# Side-chain preferences at a nanobody interface with a VapC family toxin

The binder covers a largely helical surface of a type II toxin-antitoxin system VapC family toxin from Hymenobacter, where aromatic and aliphatic side chains lie among polar residues and accessible backbone groups. All structures and binding outcomes described here come from computation, and none has been measured.

Target sequence: MRALLDTNIIIEFWKKNPLMLRHLQVFVPNGFIISAATEAELIVGALNRADLQKIRQDLQLLEVLPLTPAISQLTSDLLVKYTLSHCLSFTDALIAATALHHRLPLFTLNRKDFHYIAGL

Starting nanobody (VHH) sequence: QVQLQESGGGLVQPGGSLTLSCAASGYTGSIAVTGWFRQAPGKENEGVAAILIGYGLTTYADSVKGRFTISRDNAKDTVYLRMNSLKPEDTAIYYCASWKRLTFRSSEADYWGQGTQVTVSS

Predicted complex (target, then binder):
Amino acid sequence: MRALLDTNIIIEFWKKNPLMLRHLQVFVPNGFIISAATEAELIVGALNRADLQKIRQDLQLLEVLPLTPAISQLTSDLLVKYTLSHCLSFTDALIAATALHHRLPLFTLNRKDFHYIAGL
Amino acid sequence: QVQLQESGGGLVQPGGSLTLSCAASGYTGSIAVTGWFRQAPGKENEGVAAILIGYGLTTYADSVKGRFTISRDNAKDTVYLRMNSLKPEDTAIYYCASWKRLTFRSSEADYWGQGTQVTVSS
């Protein structure tokens, strides 16, 4: 099964949360896939230089889907549609746009932050 | 580089058990996933089981789920495939493979073993 994993999924995976590890079993055959927005959020979360180096090493184990002009446009379209009605954030819009562009399901702990987006 | 050596194959009766070993040597700290593929005569490679090093997360093909168990001995850099309730359909050459990324796709494997034959027949 292929899915786009959001930021909190990766954080719990890195903490070795037993429930999260159990949920992630179905994705192992095809690898763990994240958006460039998730990559950036993980990097920004670094506490110091040593932590940043660890994060960069761990990110090399993941497949990162890059931002593209098409994803950028879709992000803007999602924000126009949902920022006022549902408080869609910039980062969540980027993640959702990446999932929609690649026709991937989104795996998230915060389903309420994404469920209203058409086609997701 | 990393070298993978399988062992433990052989001939067994239906319903029997075997344990395969995949011993890794060389620069093994780069390995993120170790897993097993099998190839029966006239068939394509089939992913059997994989384990994510350091996380203990495992996955299995539906055809072996509940019968096979993958595990790792960190002290020996060795991954095991315990095969119980073996069927004639399990007859194949079993290959160990390893990845530097968290993936189990055969086209992306960084290292392969030589293979070990498992035969299940009366």

Numbering is sequential along each chain and follows no antibody scheme. Each variant is built on and compared with the incumbent, the best design up to that point.

At the start, the binder engages the target through the loops CDR2 and CDR3. Binder L52, Y55, L57 and T59 cover a patch that includes target F13, L21 and V28. Binder L102 lies against target F13, F32 and L61, while binder R101, F104 and R105 meet target L61, P29 and N30, respectively.

## The CDR2 patch and the flanks of CDR3

Predicted binding deteriorates after Y to Q at position 55 and L to R at position 57. Binder Y55 originally rests against target F13 and K16, and binder L57 against target L21, L24, Q25 and V28. The variant cannot be placed reliably on the target. Polar side chains probably suit this mostly nonpolar patch poorly, although the two effects cannot be separated. The starting design remains the incumbent.

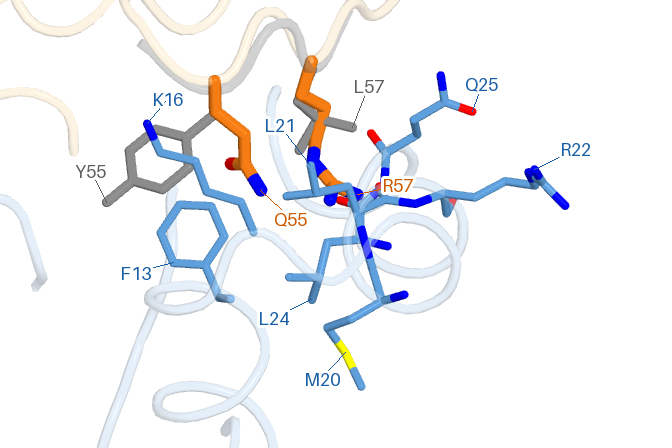
Y to Q at position 55 and L to R at position 57 are overlaid on the earlier pose near target F13, K16, L21 and Q25, with old side chains gray, new ones orange and target residues blue. These views use one predicted model apiece and draw its polar contacts as dashes; the description keeps to bonds found in a majority of the models.

Here G to A at position 54 and L to V at position 57 are examined, and together they enhance predicted binding. Binder A54 keeps the backbone hydrogen bond to target K16. The shorter V57 retains target L21 and Q25 but gives up L24 and V28, while binder F104 gains a backbone hydrogen bond with target V28. A smaller side chain may let the loops settle differently, but neither substitution can be credited alone. Both are carried forward.

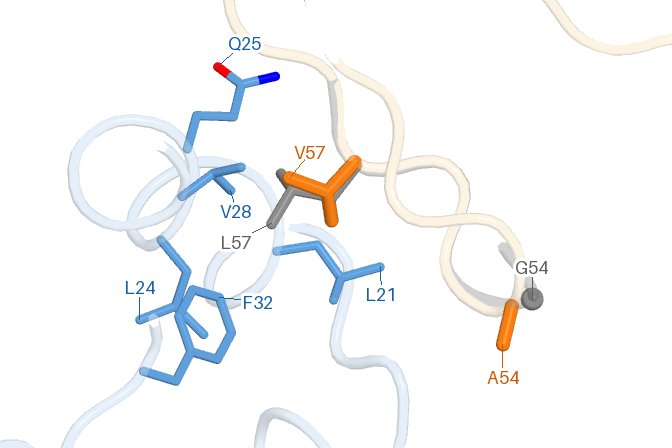
G to A at position 54 and L to V at position 57 are shown with target L21, L24, Q25, V28 and F32.

Modelling places V to Y at position 57 with R to G at position 105 far below the incumbent, which is retained. Binder V57 touches target L21 and Q25, and binder R105 lies against target N30 and bonds to P29 backbone to backbone. No dependable arrangement emerges for the variant. Tyrosine may crowd the helix, glycine may loosen CDR3, or both.

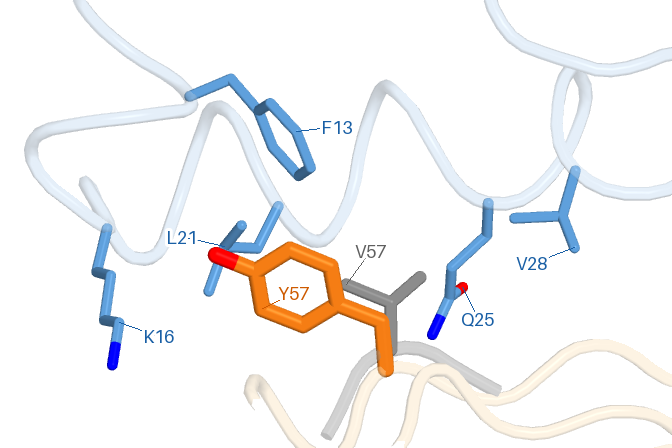
V to Y at position 57 is overlaid on the earlier pose beside target F13, K16, L21, Q25 and V28.

Computed binding deteriorates sharply after R to A at position 101 and F to D at position 104. The pair removes the side chains that cover target L61 and target V28 and P29, respectively, and the binding mode becomes uncertain. Lost nonpolar contact and the cost of burying a carboxylate are plausible causes. Neither substitution is kept.

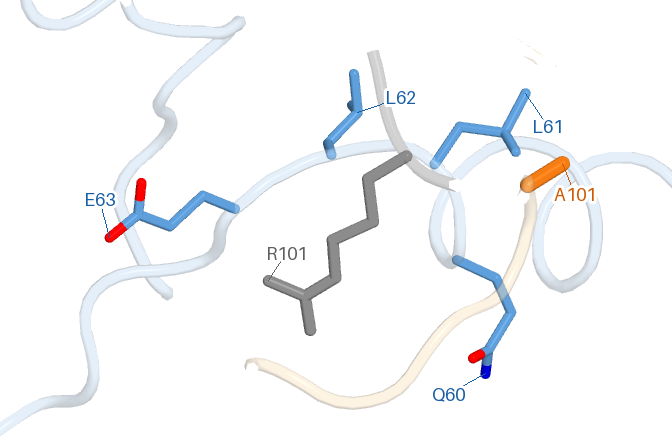
R to A at position 101 is overlaid on the earlier pose beside target Q60, L61, L62 and E63.

## The hydrophobic centre around target F13 and F32

Here L to D at position 52 is examined. Predicted binding is greatly diminished, and the substitution is discarded. Binder L52 sits against target F13, V28 and F32, whereas the aspartate variant has no well-defined placement. These hydrocarbon side chains presumably offer nothing to replace the water that a charged group must shed.

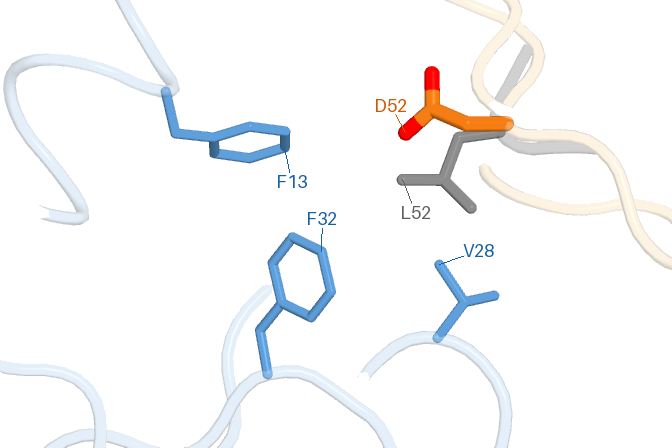
L to D at position 52 is overlaid on the earlier pose among target F13, V28 and F32.

The prediction for L to Y at position 102 places it above the incumbent. Tyrosine preserves the packing against target F13, F32 and L61 and the backbone pairing with F32 and L61, and it also reaches target L62. Fuller coverage by the ring appears to outweigh the loss of backbone hydrogen bonds from binder A54 to target K16 and from binder T58 to target Q25. This variant becomes the incumbent.

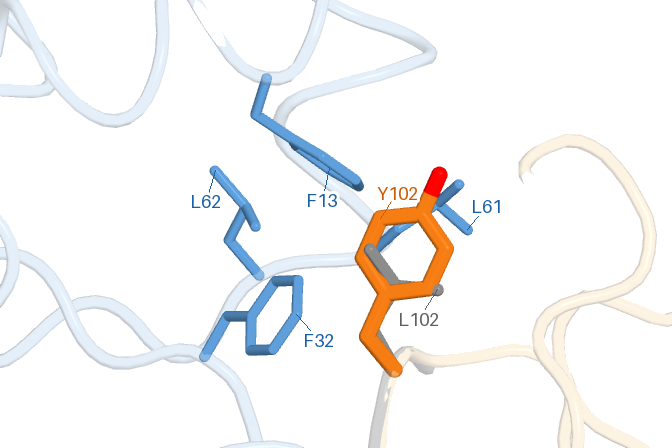
L to Y at position 102 is shown with target F13, F32, L61 and L62.

Predicted binding remains comparable after L to I at position 52. Isoleucine keeps target V28 and F32 but no longer reaches F13. Set beside the aspartate result, this suggests that nonpolar character matters more here than exact branching. The incumbent keeps L52.

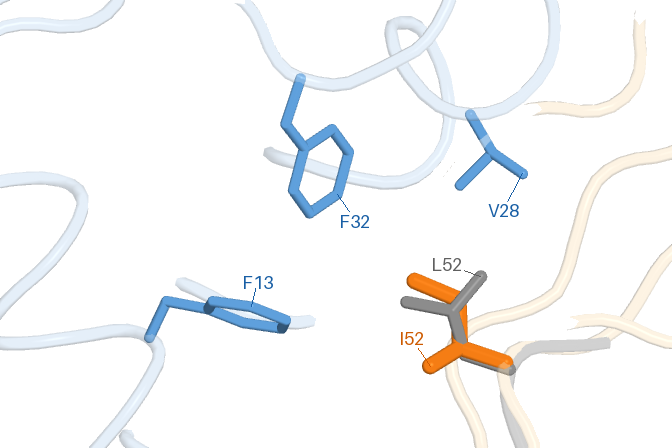
L to I at position 52 is shown with target F13, V28 and F32.

Here Y to W at position 55 is examined, and it greatly diminishes modelled binding. In the incumbent, binder Y55 nestles among target F13, W14, K16 and L21. With tryptophan, no reliable complex is obtained. The larger indole may not fit a space that accepts a phenol, so aromaticity alone seems insufficient. Y55 stays.

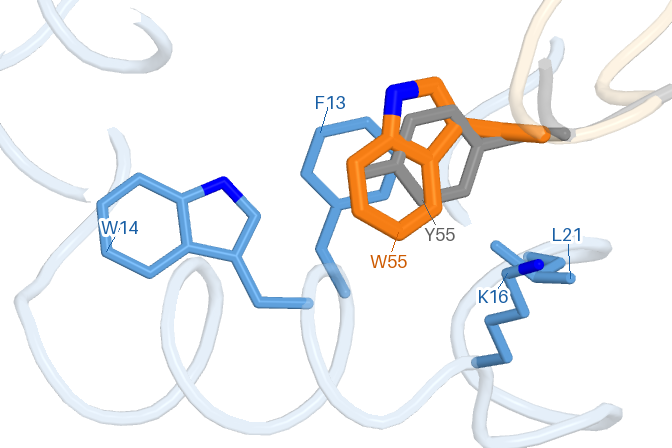
Y to W at position 55 is shown with target F13, W14, K16 and L21.

Computation ranks L to I at position 52 with S to E at position 106 above the incumbent. Binder I52 again holds target V28 and F32 without F13, and neither serine nor glutamate at 106 makes lasting contact with the target. Because I52 alone is neutral, the gain probably depends on E106, by itself or in combination, although the contacts do not show how. Both substitutions are adopted.

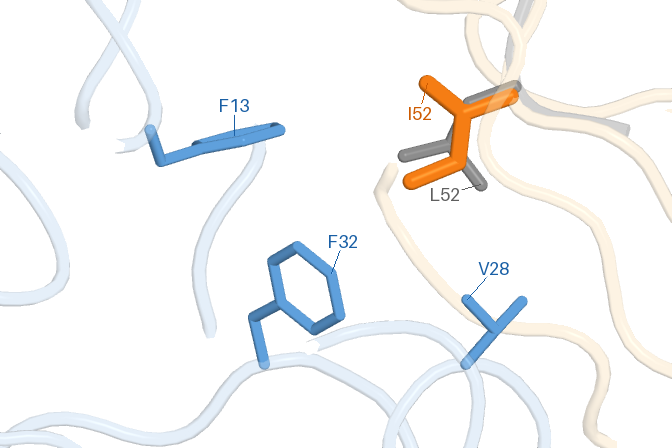
L to I at position 52 is shown in this variant beside target F13, V28 and F32.

## The CDR3 edge of the interface

Predicted binding deteriorates markedly after F to V at position 104 and R to T at position 105. Valine still touches target V28 and P29, but the backbone hydrogen bond with V28 disappears. Threonine only grazes target P29, whereas arginine lies against N30. Removing a positive charge near target R2 might be expected to help, but any such relief seems outweighed by the looser fit. The pair is rejected.

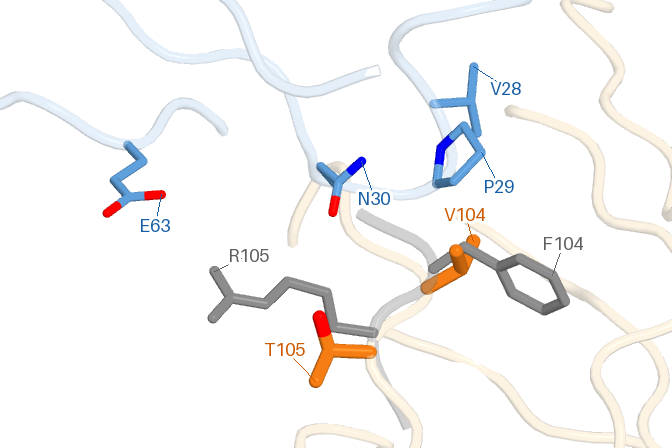
F to V at position 104 and R to T at position 105 are shown with target V28, P29, N30 and E63.

Here R to K at position 101 and S to D at position 107 are examined. Computed binding is enhanced, and both enter the incumbent. Lysine keeps the contact with target L61 but lacks arginine's hydrogen bond to the backbone of target L62. Binder residue 107 has no persistent target contact before or after. The contacts therefore leave the joint gain unexplained.

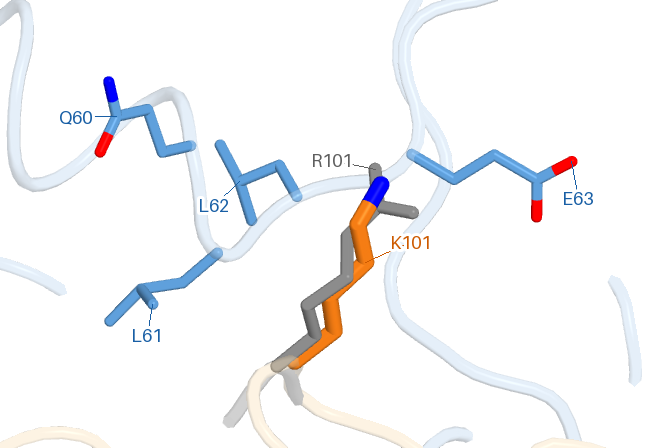
R to K at position 101 is shown with target Q60, L61, L62 and E63.

## CDR1 and the rim of CDR2

Modelling puts V to T at position 33 above the incumbent, and T33 is carried forward. Neither residue steadily touches the target, but binder K101 gains a hydrogen bond to the backbone of target Q60. Exchanging a methyl group for a hydroxyl may act indirectly, by adjusting how CDR3 sits.

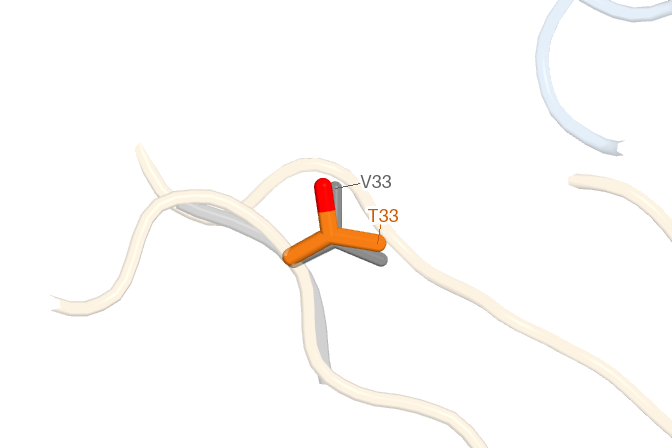
V to T at position 33 is shown, with no target residue near enough to draw.

Expected binding remains comparable after G to S at position 29. This CDR1 position has no regular contact with the target in either form, which is consistent with its indifference to a small added side chain. The incumbent is unchanged.

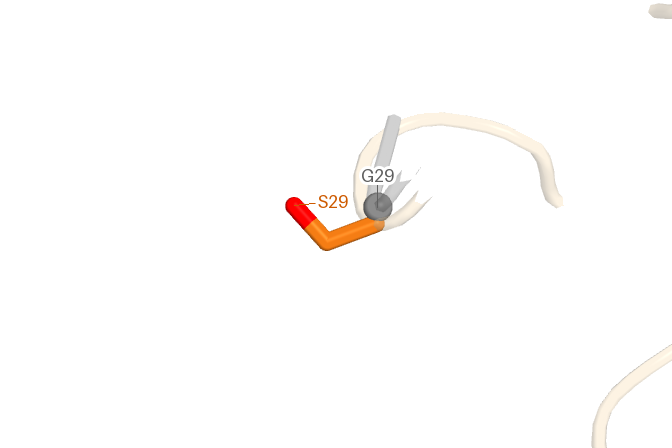
G to S at position 29 is shown, with no target residue within drawing range.

Here A to D at position 54 is examined, and predicted binding is essentially unaffected. Binder A54 only brushes target K16 at this stage, and D54 restores a backbone hydrogen bond to it. No salt bridge is seen despite the opposite charges, and a hydrogen bond at the rim may gain little in competition with water. A54 is retained.

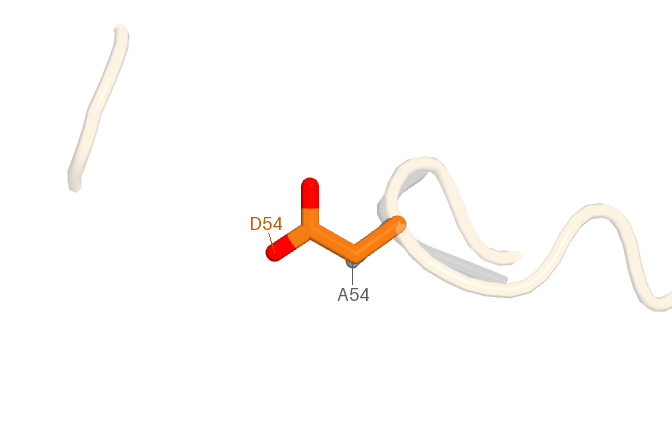
A to D at position 54 is shown, with no target residue close enough to include.

## Side chains facing target F13, V28 and L61

The prediction for Y to I at position 55 with F to D at position 104 falls far below the incumbent. The variant loses one ring from target F13, W14, K16 and L21 and another from target V28 and P29, and its position on the target is unresolved. Either loss could account for the result, and neither substitution is kept.

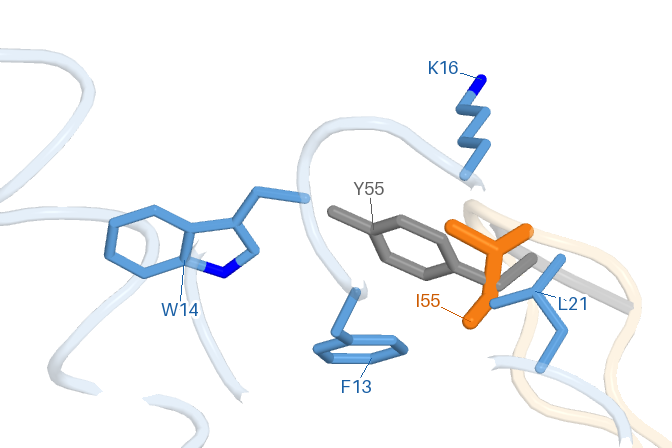
Y to I at position 55 is shown with target F13, W14, K16 and L21.

Modelled binding deteriorates steeply after K to D at position 101. Binder K101 now donates hydrogen bonds to the backbone of target Q60 and L62. Aspartate cannot do so, although it still touches target L61. Elsewhere, binder A32 leaves target L61, and backbone bonds are lost between binder Y102 and target F32 and between binder R105 and target P29. A short acidic group facing backbone carbonyls plausibly disturbs the seating of the whole loop. K101 stays.

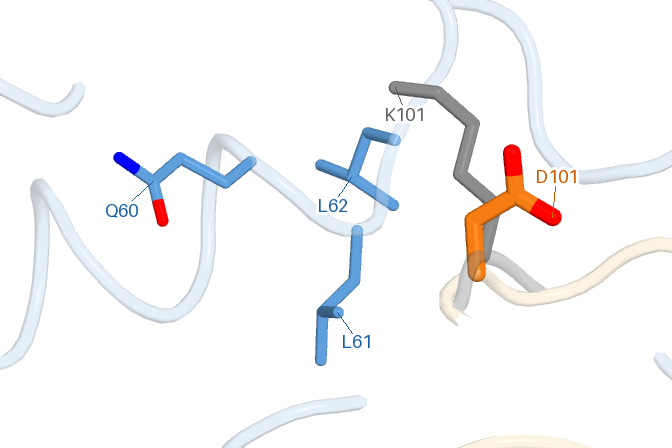
K to D at position 101 is shown with target Q60, L61 and L62.

Here F to Y at position 104 is examined. Predicted binding is greatly diminished, so F104 is retained. Both rings lie against target V28 and P29, and the backbone bond with V28 persists, so the contacts do not explain the drop. The added hydroxyl may carry a steric or desolvation cost.

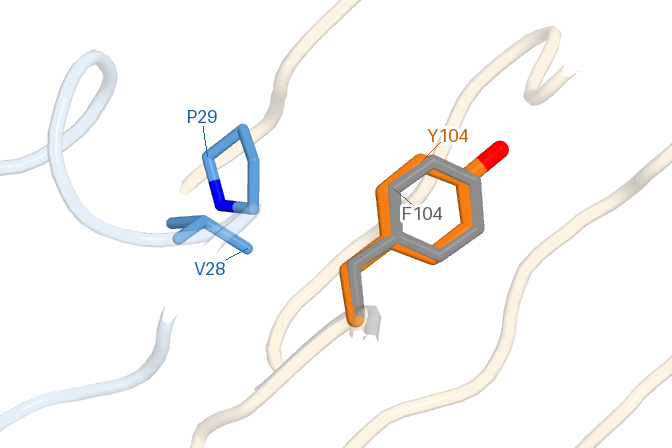
F to Y at position 104 is shown with target V28 and P29.

Computation places A to L at position 32 far below the incumbent, which keeps its alanine. Binder A32 already touches target L61, and the leucine variant yields no trustworthy placement. The gap probably has room for little more than a methyl group.

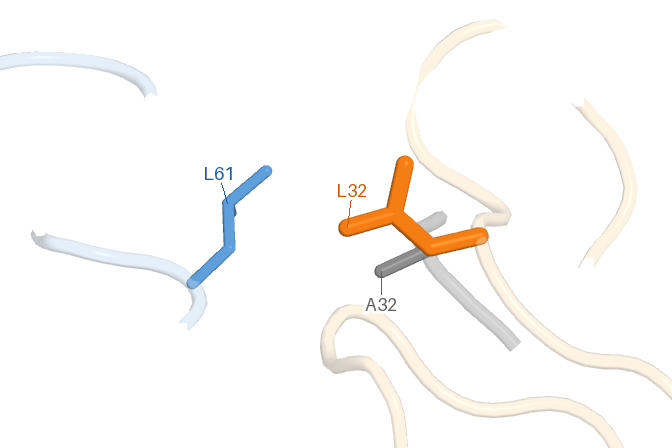
A to L at position 32 is shown with target L61.

## The interface as a whole

The best design is the incumbent established by V to T at position 33, and it is predicted to bind far better than the start. Its substituted residues are T33, I52, A54, V57, K101, Y102, E106 and D107.

Final sequence: QVQLQESGGGLVQPGGSLTLSCAASGYTGSIATTGWFRQAPGKENEGVAAIIIAYGVTTYADSVKGRFTISRDNAKDTVYLRMNSLKPEDTAIYYCASWKKYTFREDEADYWGQGTQVTVSS

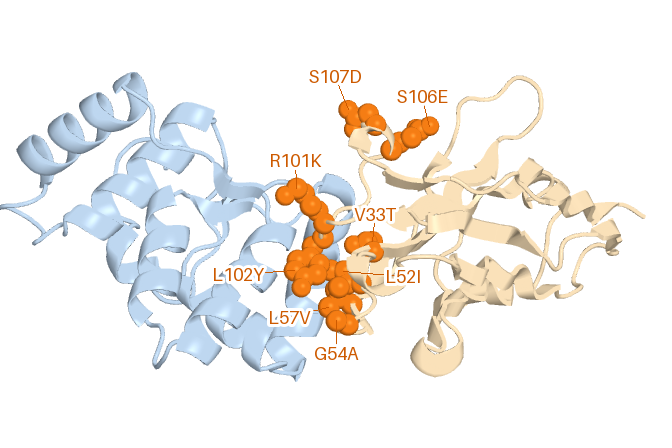
The whole final complex is shown with the target pale blue, the binder pale orange and the side chains that differ from the start as orange spheres.

The predictions favor a closely fitted hydrophobic centre supported by hydrogen bonds to the target backbone. Binder position 102 prefers tyrosine to leucine, covering target F13, F32, L61 and L62. Position 52 takes leucine or isoleucine against target V28 and F32. Position 55 favors tyrosine beside target F13 and W14, and position 104 favors phenylalanine over target V28 and P29. Position 101 suits a long, positively charged donor that reaches the backbone around target L61, and position 32 suits a small residue. Valine at 57, alanine at 54, arginine at 105 and acidic residues at 106 and 107 are supported only by paired substitutions, while threonine at 33 appears to help indirectly.

The predictions disfavor aspartate at binder positions 52 and 101, and probably at 104, even though acidic residues are accepted at the periphery. They also disfavor enlarging the side chains at 32, 55 and 104, where leucine, tryptophan and tyrosine, respectively, each carry a large computed penalty.